Biochemist: The target is the bacterial endoribonuclease YbeY: MIKECELFHMLQKISFQIICKNKKYPSEKEMKQWIKAAFPPKKSMQLNVRLVTPKEIQNLNRIYRGKNKTTDILSFPFQTPKTLKSNFKGDIVLCPTEVNFAAKKQKKNLKAHWAHLLVHGTLHLLDFEHDTVDGARKMMSHEIKILNSFGIPNPY

The starting design is an 89-residue minibinder: MSEKIKKFEEEGLSLTIDVERQSLTLKTKKGNEYKQGPWLSEEQAGNSKASVKRMIKTAKALPPEDKKEVLEFLKKLLKEVKLSEDENS

Predicted complex (target, then binder):
Amino acid sequence: MIKECELFHMLQKISFQIICKNKKYPSEKEMKQWIKAAFPPKKSMQLNVRLVTPKEIQNLNRIYRGKNKTTDILSFPFQTPKTLKSNFKGDIVLCPTEVNFAAKKQKKNLKAHWAHLLVHGTLHLLDFEHDTVDGARKMMSHEIKILNSFGIPNPY
Amino acid sequence: MSEKIKKFEEEGLSLTIDVERQSLTLKTKKGNEYKQGPWLSEEQAGNSKASVKRMIKTAKALPPEDKKEVLEFLKKLLKEVKLSEDENS
């Protein structure tokens, strides 16, 4: 059951950096809709979404994850002192070429796959704020509820 | 080899730009440390003006106890970086 979301649009900001040359990705309006659905209600939240080339995401994957290969998404929490919290939560970096390839290979609807990745990446980014996160099971259940509210079937 | 780390300091505040990691680190007078990265392409991370502008946007979302001093520092730094560019052109 999806809880009714109270609308807090004015306190929730998502910025975009579109660096990639691949133009096949959902509109900013669609991406904002999915990301904001993952935000806690009545809480100020800001994050940045960057769409990058395969070369850039491979380089970031190497530098930050030790894996010299491309990937579809990376999340980078904004790092603050442990006793302080910021409304800016960090950056989500996606490579549209890799996301689209994975969706096609898995025979998934393109927008559904994008929505899943953005919701997942957002929840991962937000987990860094909560010291008492109850593991991956709660996060997966929350993802499914959010996606179902958009008519997107369970991706698992 | 070359300078991949750029650091700006004033009165106990500092901004460090790590060009290779595309990251920004801010230290406040109280010793609080904030790190954003990666947020720019490698080319843009070498651009001090672009990096300071980005950090100003992030600083608007900082906790109240650090927000004012950080914004004052970064806005002053942005002005100084703009003046340096004008003198070189």

Structural biologist: All the structures and binding effects we discuss are computed, not measured at the bench.

Biochemist: The first step is Y34S in the binder. Should we consider it a downgrade?

Structural biologist: Yes, a large predicted downgrade. Y34, on the binder's fourth strand, rests against the target's loop residues F78, T80 and P81. With serine, the binder has no reliably predicted position on the target. Presumably such a small, polar side chain cannot replace the broad packing surface of an aromatic ring. The working design keeps Y34.

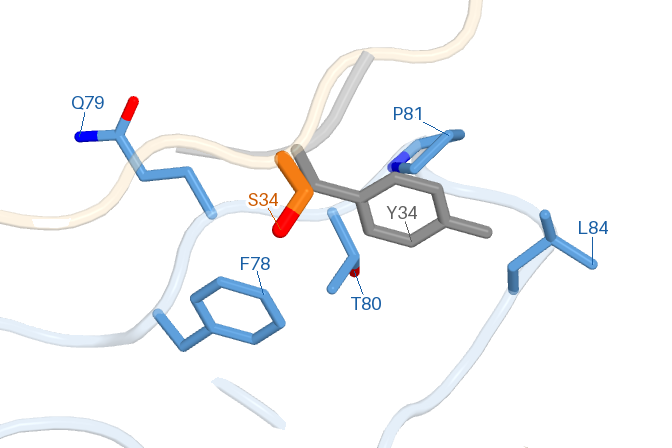
Y34S laid onto the earlier design's pose, with the old side chain gray, the new one orange, and target residues F78, Q79, T80, P81 and L84 blue. In every panel, a dashed line is a polar contact in that particular model; the text counts only contacts that most of the models share.

Biochemist: Is binding impaired by M55A?

Structural biologist: Not at all; predicted binding is enhanced. Neither methionine nor alanine makes a lasting target contact from this spot in the binder's first helix. Elsewhere, binder W39 loses its backbone hydrogen bond to target R50, and binder T58 loses contact with target F88. Those changes don't explain the gain, but A55 enters the working design.

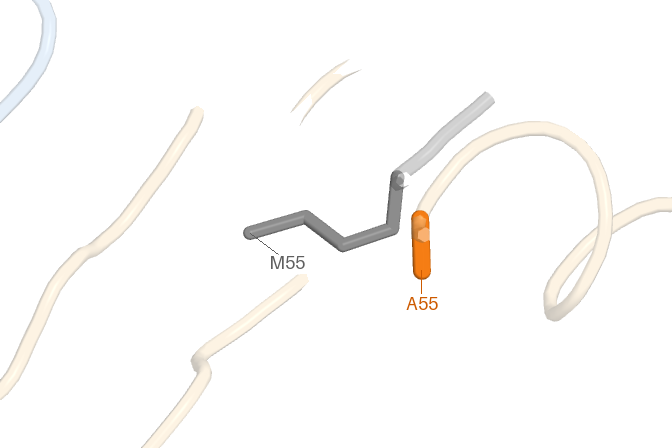
M55A, with no target residue close enough to be drawn.

Biochemist: How would L40K change the binder's engagement with the target?

Structural biologist: It greatly weakens modelled engagement. L40, in a binder loop, hydrogen-bonds through its backbone to target R50, whereas lysine only grazes that arginine. Hydrogen bonds from binder Q22, Q36 and W39 to target E56, D91 and Q17, respectively, also disappear. A positive charge near R50 may unsettle the loop. L40 stays.

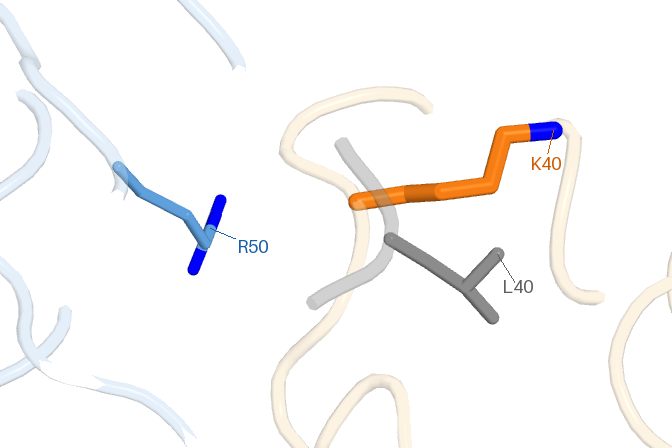
L40K beside target R50.

Biochemist: Would W39L be a step backward?

Structural biologist: Yes, binding is expected to worsen. In that same binder loop, W39 lies against target Q17, N48 and R50, with a backbone hydrogen bond to Q17. Leucine only brushes target Q17, R50 and D91, although binder N32 gains contact with target L84. Leucine may fit this site poorly, though one substitution cannot tell us why. It is set aside.

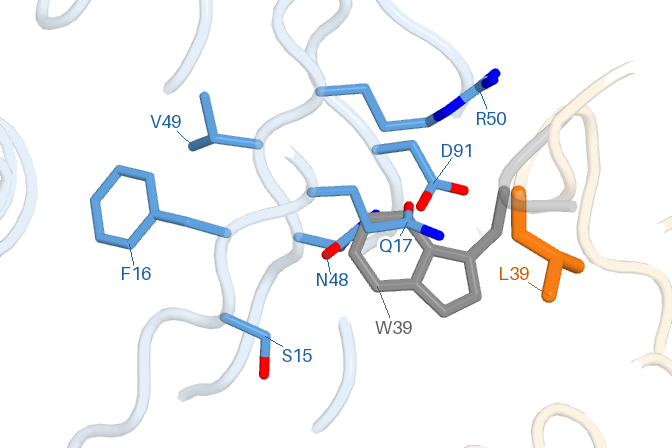
W39L with target residues including Q17, N48, R50 and D91.

Biochemist: Characterise the effect of L40R on binding.

Structural biologist: Unfavourable: predicted binding suffers, so leucine remains. The backbone hydrogen bond to target R50 gives way to glancing contacts with target Q17 and R50, and the same three hydrogen bonds vanish elsewhere as with lysine. The penalty is smaller, but both results suggest that positive charge is unwelcome here.

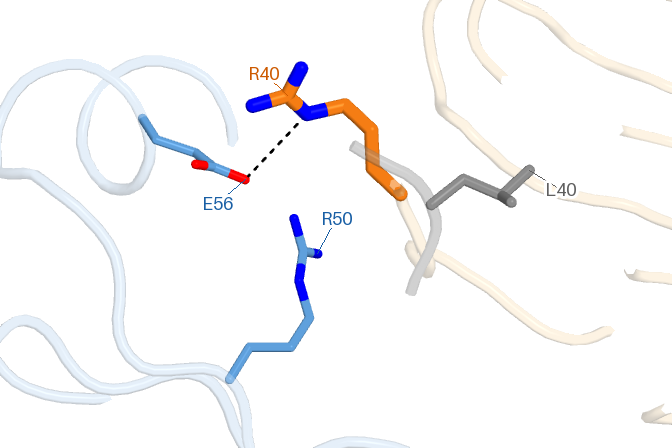
L40R near target R50 and E56.

Biochemist: Should P38V count as a downgrade from the working design?

Structural biologist: Yes, a predicted downgrade. The binder's loop residue P38 nestles against target L60, Y64 and F76, and its backbone hydrogen-bonds to target R50. Valine touches target L60, F76 and V93 but loses Y64 and that bond, while binder W39 stops packing against target Q17 and R50. Proline's rigid ring may shape the loop to fit this hydrophobic patch. We keep it.

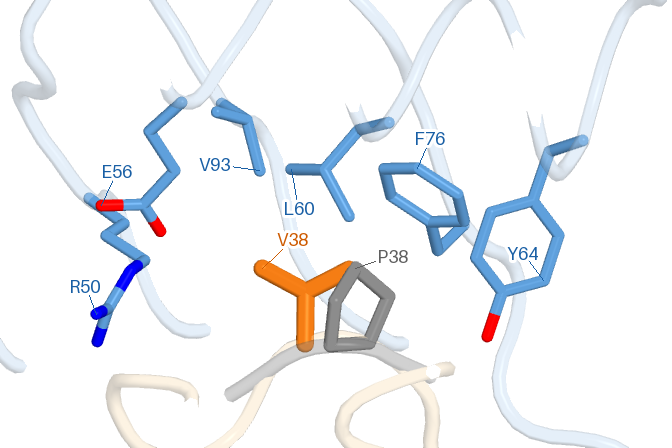
P38V among target R50, E56, L60, Y64, F76 and V93.

Biochemist: Does K35R impair binding?

Structural biologist: No, it's preserved in the prediction. K35, on the binder's fourth strand, touches target Q79 and forms a backbone-to-backbone hydrogen bond with it. Arginine keeps both interactions and adds another hydrogen bond to Q79, while binder W39 loses its packing against target R50. The backbone pairing, available to either residue, may be what matters. K35 stays.

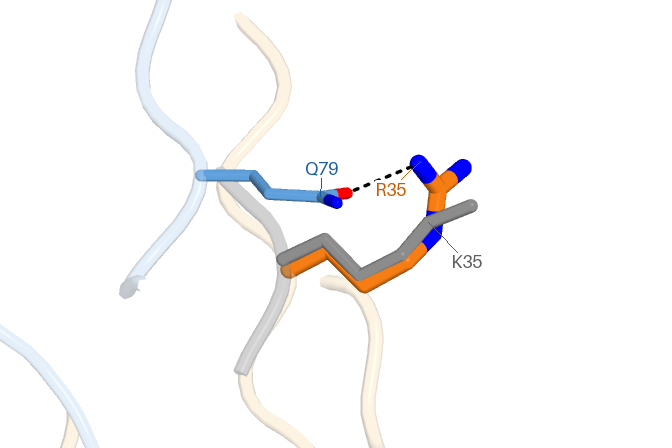
K35R beside target Q79.

Biochemist: What does R21K do to engagement?

Structural biologist: It leaves computed engagement essentially unchanged. From this binder loop, either residue leans on I63 and Y64 in a target helix and makes a backbone hydrogen bond to Y64. Their long aliphatic stems probably serve equally well. A new hydrogen bond between binder Q44 and target Q17 brings no clear benefit, and R21 remains.

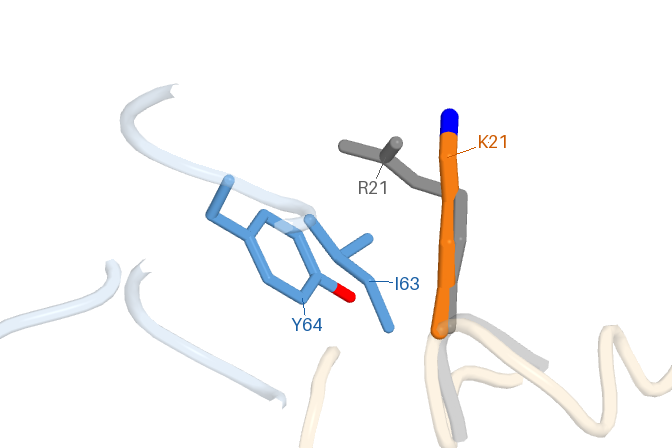
R21K beside target I63 and Y64.

Biochemist: Would Y34N/W39T set the binder back?

Structural biologist: Yes, predicted binding worsens sharply. The pair removes the tyrosine that covers target F78, T80 and P81 and the tryptophan that covers target Q17, N48 and R50, and no dependable bound arrangement emerges. The Y34S result suggests that losing the tyrosine could be enough, but this step cannot separate the two substitutions. Neither is kept.

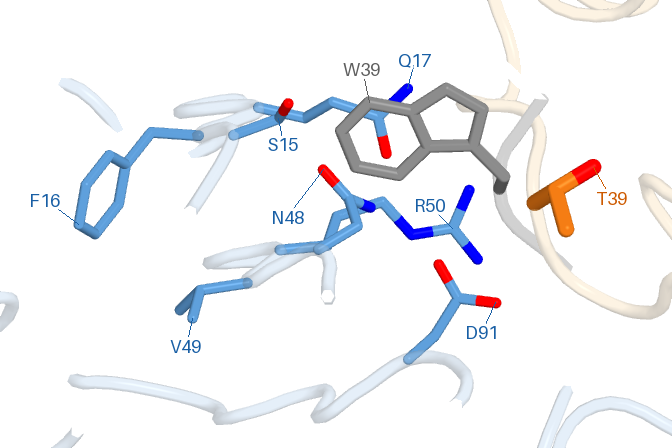
W39T with target residues including Q17, N48, R50 and D91.

Biochemist: How would you characterise W39A?

Structural biologist: Favourable: modelled binding improves, and A39 joins the working design. Alanine only skims target Q17 and R50, giving up tryptophan's packing and its backbone hydrogen bond to Q17, so the contacts don't account for the improvement. The large ring appears dispensable. Yet leucine does worse than tryptophan, so there is no simple rule that smaller is better.

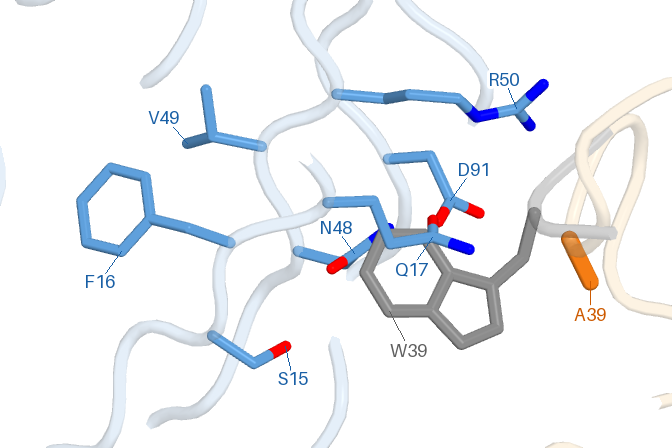
W39A with target residues including Q17, N48, R50 and D91.

Biochemist: Is K82V a downgrade from that design?

Structural biologist: No, it is predicted to be essentially a lateral move. Neither residue at this position in the binder's second helix keeps a steady hold on the target. Binder R54 gains a hydrogen bond to target N48, without evident benefit. K82 stays.

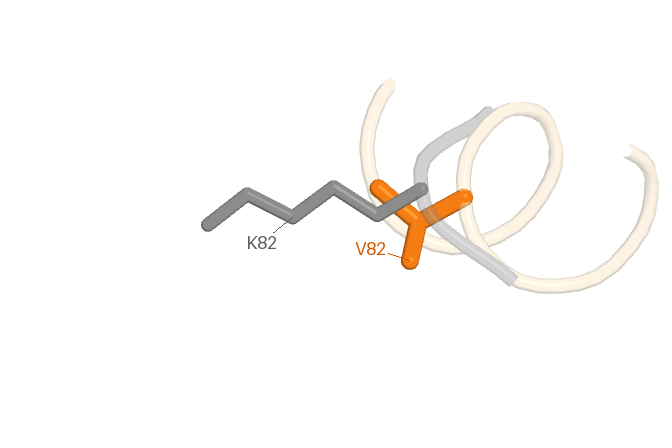
K82V, with no target residue near enough to be drawn.

Biochemist: Is binding impaired by N32V?

Structural biologist: Yes, severely, according to the prediction. On the binder's fourth strand, asparagine and valine both touch target P81 and L84, but with valine present, binder Y34 loses its contact with P81. The branched side chain may disturb how the nearby tyrosine sits, though one lost contact hardly explains so large an effect. N32 is retained.

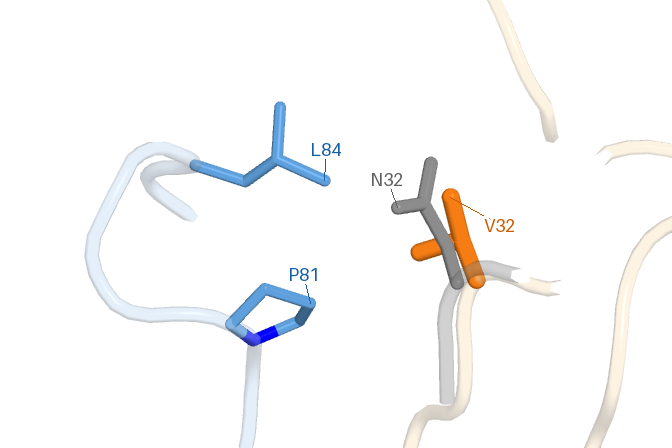
N32V beside target P81 and L84.

Biochemist: How would R21K change engagement now that the working design carries A39?

Structural biologist: Predicted engagement is again about the same. Lysine reproduces arginine's packing against target I63 and Y64, along with the backbone hydrogen bond to Y64. The two look interchangeable in both backgrounds, and we continue with R21.

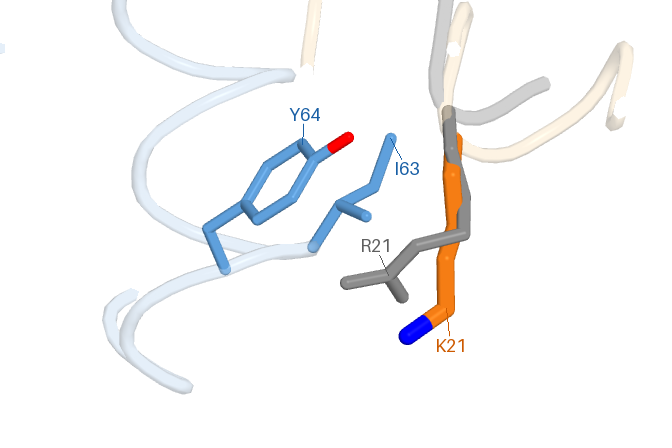
R21K with target I63 and Y64.

Biochemist: Would S51N/T58I be a step backward?

Structural biologist: No, a predicted step forward, and both substitutions enter the working design. Both lie in the binder's first helix. Position 51 has no persistent target contact before or after. T58 touches target F78, whereas isoleucine reaches F88 as well, and a larger nonpolar side chain plausibly suits those two rings. Still, neither substitution is tested alone, so neither can take the credit.

The interface also shifts. Binder Q36 gives up its packing and hydrogen bond with target D91 and bonds to the backbone of target F76, while binder P38 loses its backbone bond to target R50. Binder E42 gains a backbone hydrogen bond to target E56, though this brings two negative charges close together.

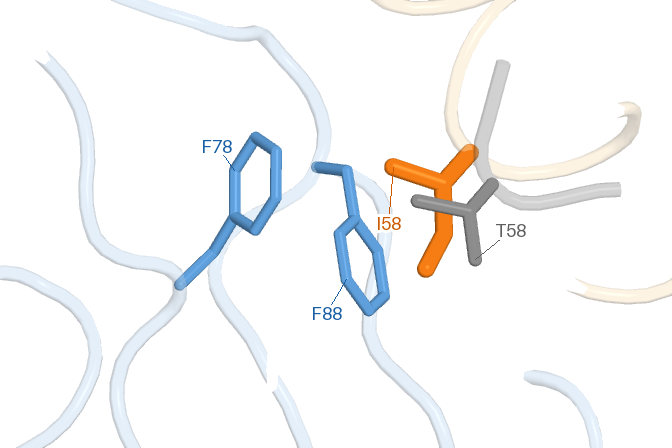
T58I beside target F78 and F88.

Biochemist: Characterise the effect of P38R.

Structural biologist: Strongly unfavourable: computed binding suffers badly. Proline sits against target L60, Y64 and F76, but with arginine the binder cannot be placed with any confidence. A long, charged side chain probably suits that hydrophobic patch poorly, and since valine also falls short, proline's shape may matter as well. P38 stays.

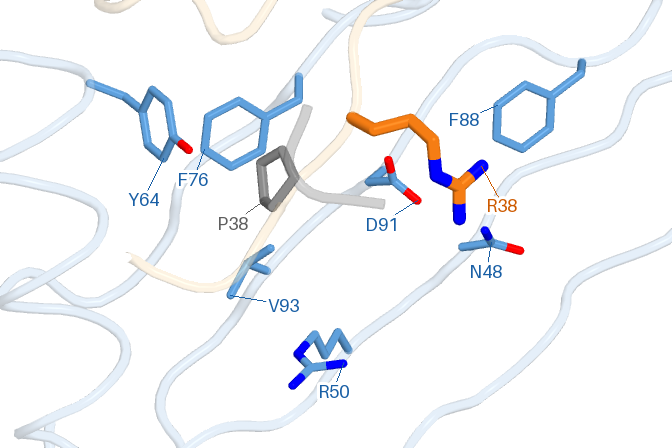
P38R with target residues including R50, Y64, F76 and D91.

Biochemist: Which design comes out best overall?

Structural biologist: The one carrying W39A/S51N/M55A/T58I: MSEKIKKFEEEGLSLTIDVERQSLTLKTKKGNEYKQGPALSEEQAGNSKANVKRAIKIAKALPPEDKKEVLEFLKKLLKEVKLSEDENS

It is predicted to bind far better than the starting design, and its interface is modelled with confidence.

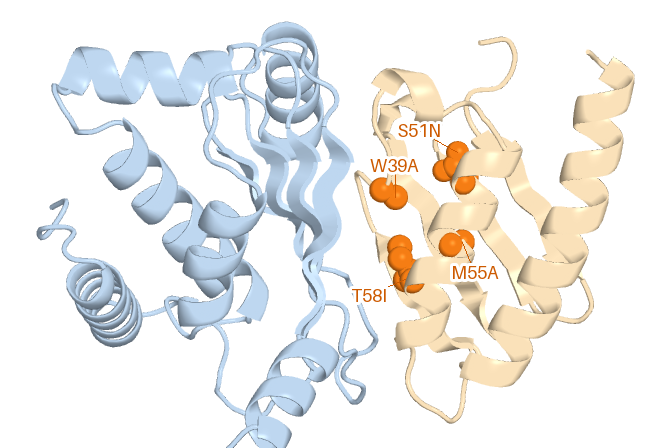
The whole final complex, with the target pale blue, the binder pale orange, and side chains that differ from the start as orange spheres.

Biochemist: So what does this target want from a binder?

Structural biologist: The predictions favour a binder strand running along the target's F78 to P81 loop, with asparagine at 32, an aromatic tyrosine at 34, and lysine or arginine at 35 pairing its backbone with target Q79. Binder Q36 and a nonpolar I58, supported here only in combination with N51, cover target F78 and F88. Proline at binder 38 fits the target's L60, Y64 and F76 patch, while arginine or lysine at binder 21 lies against target I63 and Y64. Polar links complete the modelled interface, including a hydrogen bond from binder Q22 to target E56 and a salt bridge from binder R54 to target D91.

Alanine is favoured at binder positions 39 and 55, for reasons the contacts leave open. The predictions argue against small polar residues at 34, valine at 32, valine or arginine at 38, leucine at 39, and a positive charge at 40 beside the target's R50.